The target is the Obg domain of the GTPase Obg from Cytophaga hutchinsonii. The binding site spans a short helical segment and its flanking loops, together with residues near both ends of the chain.

Target sequence: SNFIDYVKVCCRSGKGGAGAVHFRKEKHTPLGGPDGGNGGRGGHIILRGNVQLWTLLHLKYTKHIMAEDGERGGTNRASGAQGKDQIVEVPLGTIARDPETGEKIAEITEDGQEIILIPAGRGGLGNEQFKTSTNQAPHYAQPGEPGIEAWVILELKVL

Starting sequence of the 65-residue minibinder: DEEELRERVIKIMQRLLEKVVEELEKLEENGVEVSDEDLFAINIALSKIFRSLMEKALEQSKQQQ

Here is the predicted structure of the unmutated complex.
């Protein structure tokens, strides 16, 4: 039978953008105060139920699903843009499993139900966030948190 | 009976899906690329056919009262 009730895909969430290291330009001083903005969050891989779908046919030839990375923080406290989430629509009754352990990660039971299948990396804090009374000009910022890449089995529960 | 009619609809749809996959494979062999968007639309169409047949089967079983 060619009933499409099982697919294996590699999913990769987006990495967070790095926080910025930047200082305001002020007249007659070598460095102004810190104003580096935070990086944006990467995009999640999100599983969403869709009552209009009957099978996993639309994923038959899909091998990789990747969300966008978040952007770096900017100057003047500007935050980096969030990476776009990647939504994977599946029929009701779809189960996501870890292919190595066989463990159920998620189950979709209702139309419009959304579950974060692979979470994104957080954006890094800009140097402004590290200003203290004893460190008025921090020369560092957080990097973005990496995204996660994992193989996932999507299977349609048959009853 | 309702269960029997439902099972027949499922069998019809499974056969239809098999033929759809066969034709998609022929298109690929002939160099015609089928997008994920096309596959999504085909999936929607199959689902609509399935629901219509299931509704008719339920209606027919209730007319047996």
């Amino acid at each position: 039978s060619n009933f499409i009730d099982y697919v294996k895909v590699c999913c990769r969430s987006g990495k967070g953008g790095a926080g910025a290291v930047h200082f305001r330009k002020e007249k007659h001083t070598p460095l102004g105060g810190p104003d580096g903005g935070n990086g944006g969050r990467g995009g999640h891989i999100i599983l969403r139920g869709n009552v209009q779908l009957w099978t996993l046919l639309h994923l038959k030839y899909t091998k990789h699903i990747m969300a966008e990375d978040g952007e770096r923080g900017g100057t003047n406290r500007a935050s980096g843009a969030q990476g776009k989430d990647q939504i994977v629509e599946v029929p009701l009754g779809t189960i996501a499993r870890d292919p190595e352990t066989g463990e159920k990660i998620a189950e979709i039971t209702e139309d419009g139900q959304e579950i974060i299948l692979i979470p994104a990396g957080r954006g890094g804090l800009g140097n402004e966030q590290f200003k203290t009374s004893t460190n008025q000009a921090p020369h560092y910022a957080q990097p973005g948190e990496p995204g996660i890449e994992a193989w996932v089995i999507l299977e349609l529960k048959v009853l | 009976d309702e269960e029997e009619l439902r099972e027949r609809v499922i069998k019809i749809m499974q056969r239809l899906l098999e033929k759809v996959v066969e034709e998609l494979e022929k298109l690929e062999e002939n160099g015609v690329e089928v997008s994920d968007e096309d596959l999504f639309a085909i999936n929607i169409a199959l689902s609509k056919i399935f629901r219509s047949l299931m509704e008719k089967a339920l209606e027919q079983s209730k007319q047996q009262q």

The binder initially uses its second helix to cover target Q52 to Y61, while its first helix reaches target F3 and W54. All structures and changes in binding described here are computed, not measured. Each step mutates the template, meaning the best design so far, and is compared with it.

## Step 1: F40N

The predicted grip of the F40N variant on the target loosens. In the template, F40 of the second helix lies against target L53, H58 and E89, whereas the variant has no reliable bound structure. A small polar amide probably cannot replace the ring's nonpolar surface.

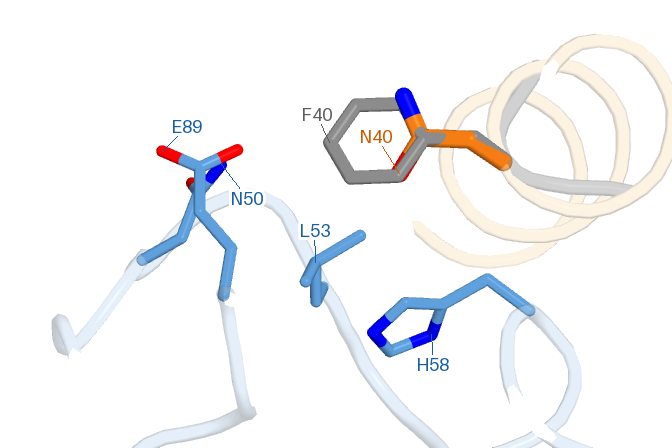
F40N near target L53, H58 and E89, with the old side chain gray, the new one orange and target residues blue. In every panel, a dashed line is a polar contact in that particular model; the text counts only contacts that most of the models share.

## Step 2: E25P+I44A+L46K

With E25P+I44A+L46K, predicted binding drops sharply, and the binder cannot be placed with confidence. Previously, E25 grazed target K60 and Y61, I44 covered target Q52 and L53, and L46 met target W54. Proline may disrupt the first helix, alanine removes bulk and lysine adds charge, but their effects cannot be separated.

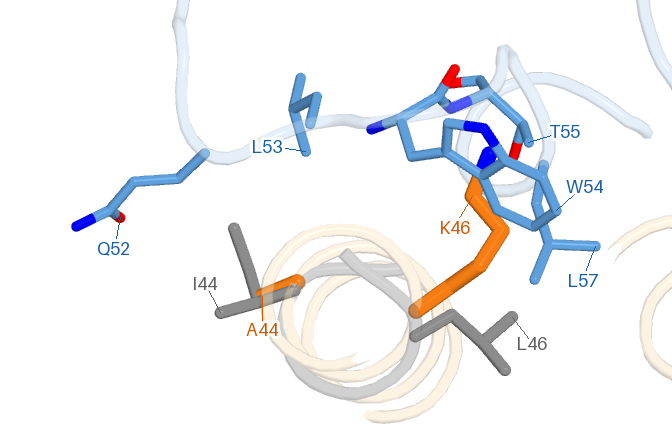
L46K and I44A near target Q52, L53 and W54, with the variant laid onto the template's pose.

## Step 3: E18I

Consider E18I, which is predicted to leave binding about the same. Neither side chain makes lasting target contact from this first-helix position, so the added hydrophobic surface apparently has no partner. The template is kept.

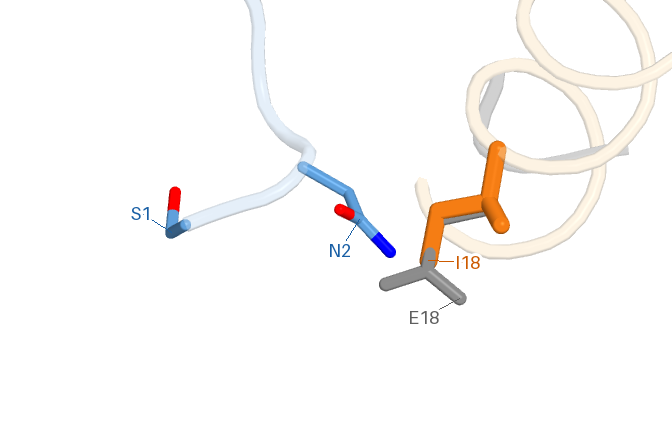
E18I with target S1 and N2.

## Step 4: E22Y

In the E22Y variant, modelled recognition of the target is essentially intact. One helical turn further along, tyrosine engages the target no more steadily than glutamate did, and it is not adopted.

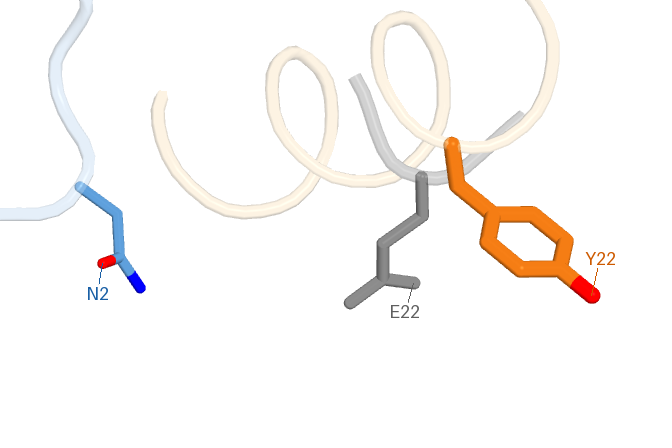
E22Y with target N2.

## Step 5: E18H+L39Q+N43W

For E18H+L39Q+N43W, the computed result is a large loss, with no dependable binding mode. Binder E18 had no stable contact, but L39 rested on target L57, H58 and Y61. Binder N43 hydrogen-bonded to target T55 and H58 and to the backbone of W54 and T55. A bulky indole there and a polar group at 39 are both plausible causes, though neither is isolated.

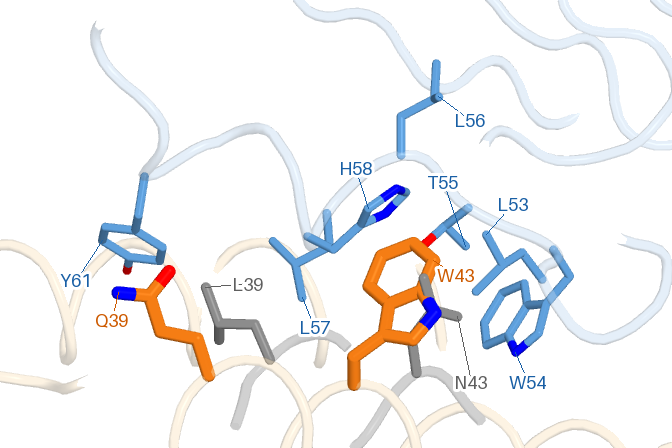
N43W and L39Q beside target L53 to H58 and Y61.

## Step 6: M54H

M54H seems to enhance predicted affinity greatly, and the variant becomes the template. The methionine on the second helix had no persistent contact, whereas histidine packs against target W54, perhaps because its flat ring suits the indole.

The surroundings also rearrange. Binder R51 now lies against target W54, while M13 and L17 leave it. Binder F50 gains target T55 and N43 gains L57, although L39 loses H58.

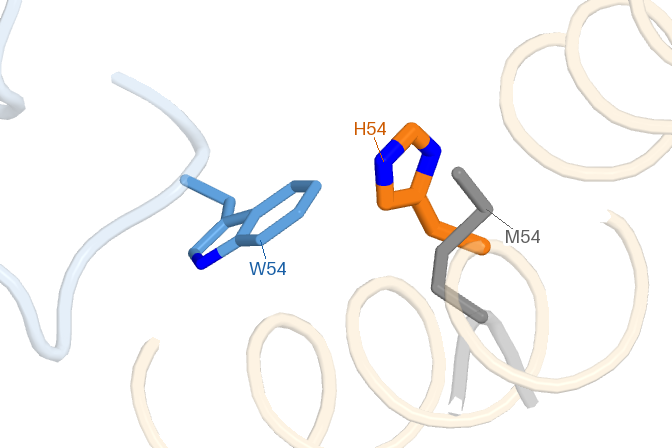
M54H beside target W54.

## Step 7: R51F

The modelled grip of the R51F variant loosens greatly. Arginine packed against target W54, but phenylalanine only brushes target V51. Binder H54 also loses W54, and N43 and F50 lose their packing on target T55. The long, flexible arginine may support an arrangement that a rigid ring cannot.

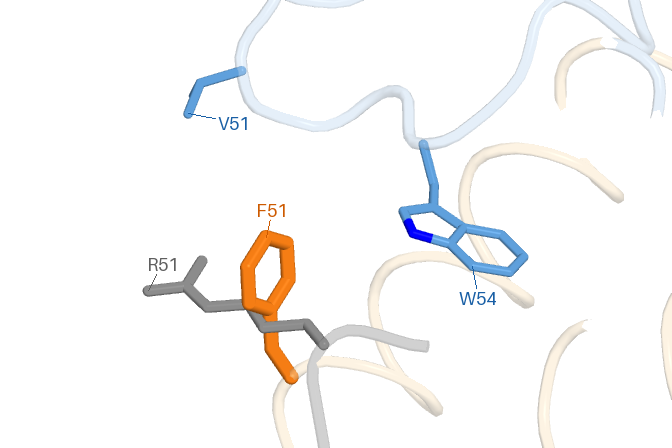
R51F with target V51 and W54.

## Step 8: Q14Y

If Q14Y is made, predicted binding goes down. Tyrosine on the first helix packs against target F3, which glutamine only grazed, and binder R6 gains a hydrogen bond to the backbone of target L159. Binder L39 trades target Y61 for H58. These contacts do not readily explain the decline.

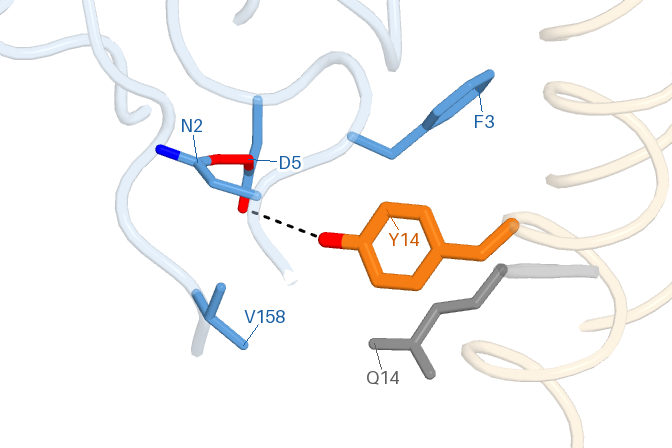
Q14Y near target N2, F3, D5 and V158.

## Step 9: N43D

Consider N43D, which is expected to worsen binding. Aspartate keeps the hydrogen bonds to target T55 and H58, but bonds to the backbone of L57 and H58 in place of that of T55. Contacts alone therefore give no clear explanation. Burying a charge may be costly, and aspartate lacks the hydrogen-bond donor of asparagine.

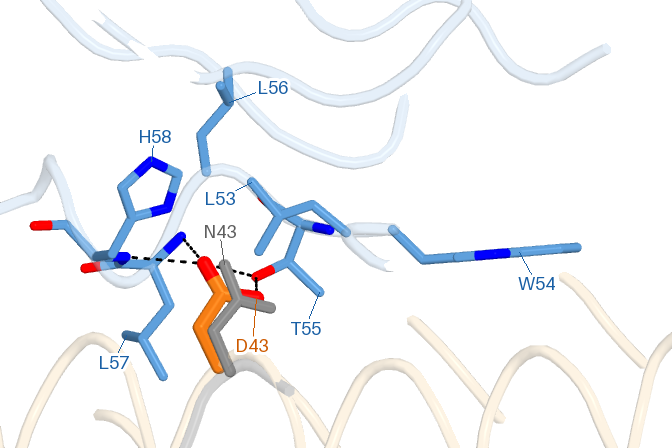
N43D beside target L53 to H58.

## Step 10: Q14R

In the Q14R variant, predicted recognition is about unchanged. Arginine hydrogen-bonds to the backbone of target F3 and lies against I4, while binder L17 shifts from target I4 to L57. As with tyrosine, closer contact here brings no benefit, and glutamine stays.

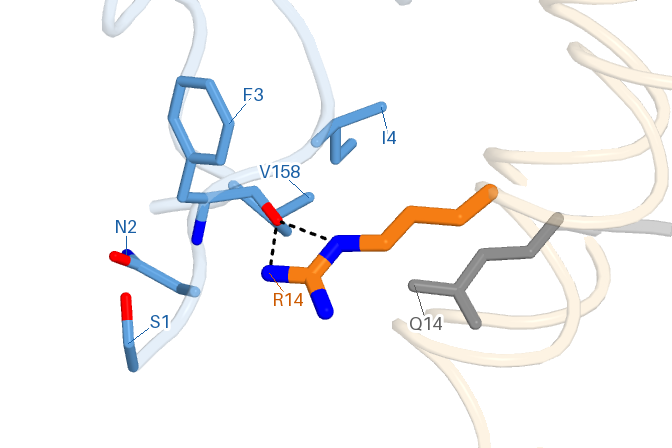
Q14R near target S1 to I4 and V158.

## Step 11: I10R+V20T+L24I

For I10R+V20T+L24I, the computed result is a gain, and all three first-helix mutations enter the template. Isoleucine 10 only skimmed target V158 and L159, whereas arginine packs against V158 and hydrogen-bonds to the L159 backbone. Binder T20 and I24 contact target L57 much as their predecessors did, and E25 gains a hydrogen bond to target Y61. The arginine's reach is a plausible explanation, but credit belongs to the set.

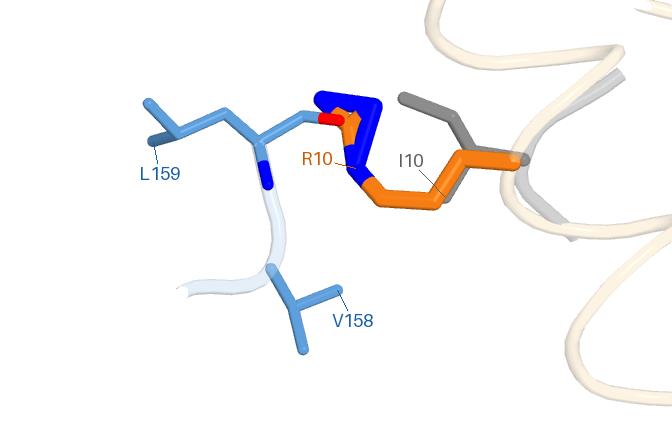
I10R beside target V158 and L159.

## Step 12: R51T

R51T seems to diminish predicted affinity. Threonine hydrogen-bonds to target W54 instead of packing against it, while binder R10 loses target V158 and I44 loses Q52. Both replacements at position 51 give up the packing on W54, suggesting that it is worth more than this hydrogen bond.

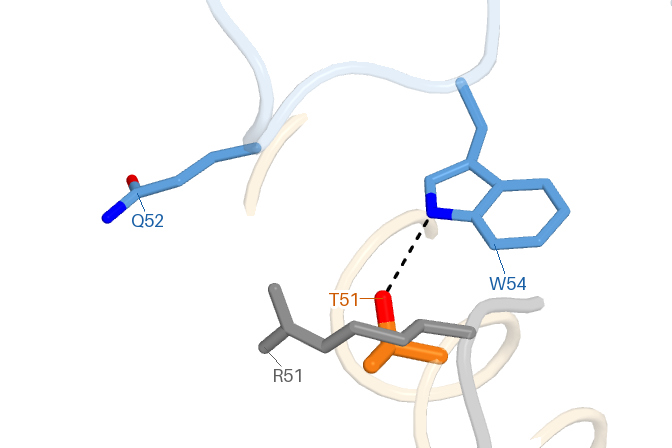
R51T with target Q52 and W54.

## Step 13: F50Y

The computed grip of the F50Y variant loosens markedly. The ring, on the second helix, keeps target W54 but loses T55. Despite new backbone hydrogen bonds from binder N43 and S47, the first helix gives up packing on target T55, L57 and V158. The added hydroxyl may be hard to accommodate in a snug position.

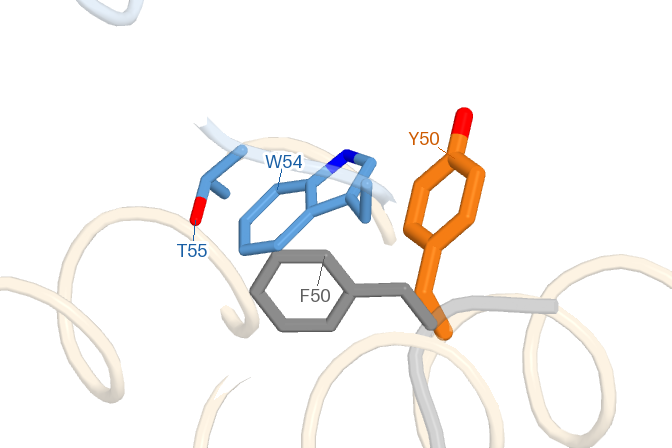
F50Y beside target W54 and T55.

## Step 14: S47V

If S47V is made, predicted binding falls steeply, and no reliable complex emerges. The serine sat against target L53 and W54 and hydrogen-bonded to the W54 backbone. Valine cannot form that side-chain bond, and its branching probably crowds the loop.

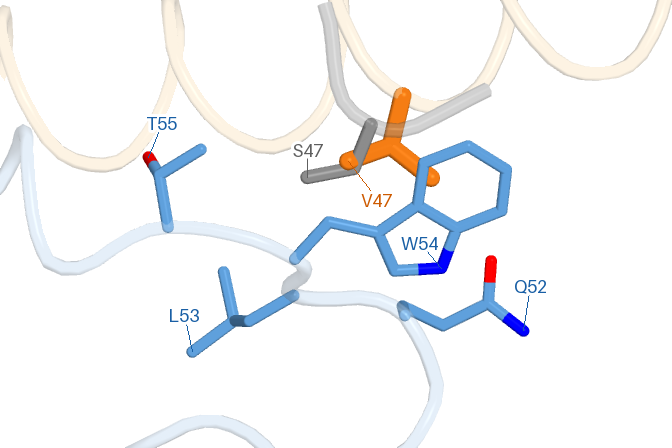
S47V beside target Q52 to T55.

## Step 15: E18Q+F40L+L46D

Consider E18Q+F40L+L46D, which worsens modelled binding. Binder position 18 remains disengaged, L40 keeps target L53 and H58 but loses E89, and D46 grazes target L57 where leucine grazed T55. Binder R10, I24 and N43 also lose packing. The missing ring or the charge at 46 could be responsible, but this step cannot distinguish them.

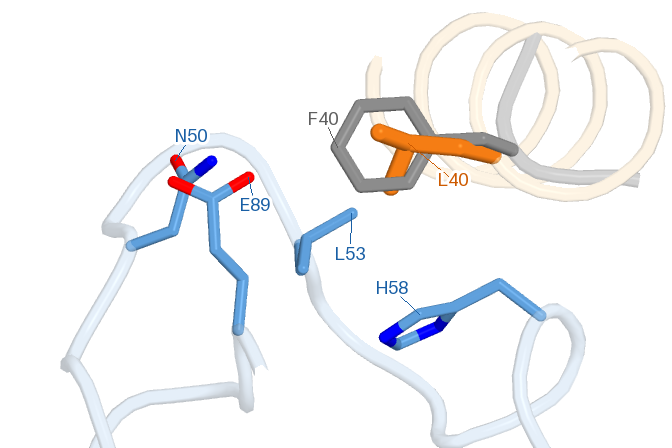
F40L near target L53, H58 and E89.

## Step 16: L17Y

In the L17Y variant, predicted recognition is better, and the mutation joins the template. Leucine on the first helix touched target I4, T55 and L57. Tyrosine keeps the last two, exchanges I4 for F3 and D5, and hydrogen-bonds to D5. Its ring and hydroxyl appear well suited to bridging the target's N-terminal stretch and helical segment.

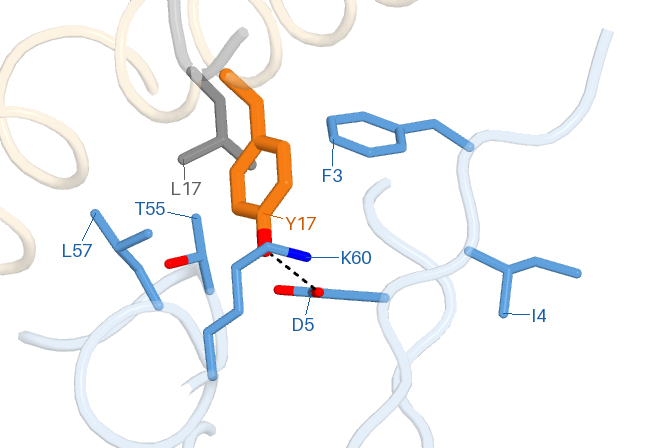
L17Y among target F3, I4, D5, T55 and L57.

## Step 17: E28K

For E28K, the computed result is approximate parity with the template. Lysine reaches target Y61, which glutamate did not steadily contact, and binder E25 also packs there. These contacts may be too peripheral to matter, and the mutation is not retained.

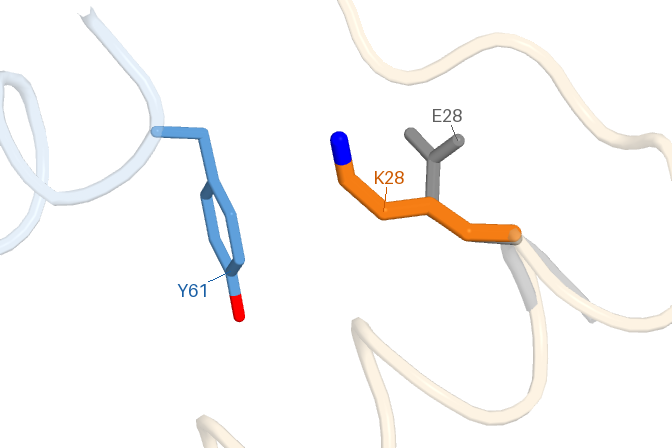
E28K beside target Y61.

## What the predictions favor

The best design carries I10R+L17Y+V20T+L24I+M54H. Its interface is modelled with confidence, and it is predicted to bind far better than the starting design.

Final sequence: DEEELRERVRKIMQRLYEKTVEEIEKLEENGVEVSDEDLFAINIALSKIFRSLHEKALEQSKQQQ

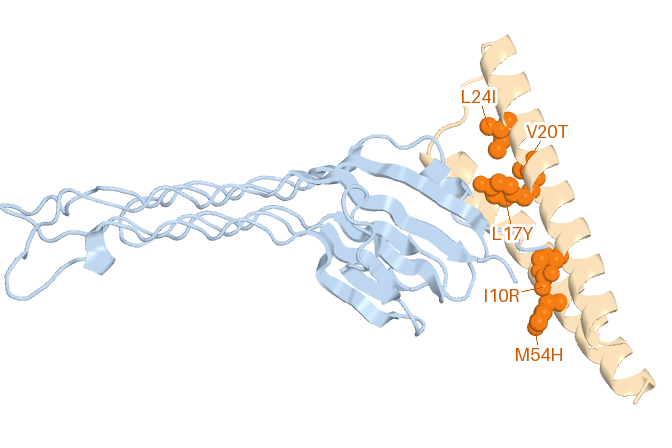
The final complex, with the target pale blue, the binder pale orange and side chains that differ from the start as orange spheres.

The predictions favor a second helix that surrounds target W54 with an unsubstituted phenyl ring at binder position 50, a long arginine at 51 and histidine at 54. Along the adjoining target backbone, they favor small, neutral hydrogen-bonding residues, namely N43 and S47. Binder F40 supplies a large nonpolar face for target L53 and H58, flanked by L39 and I44, which were changed only in combinations.

On the first helix, the models prefer tyrosine at 17, which offers both packing and a hydrogen bond to target D5. Arginine at 10 reaches the target's C terminus, although its support is shared with T20 and I24.

The changes to avoid are added bulk at 47, a hydroxyl at 50, a charge at 43, a small polar residue at 40, and replacements at 51 that abandon target W54. The single mutations tried at binder positions 14, 18, 22 and 28 offer no predicted gain, even where they add contacts.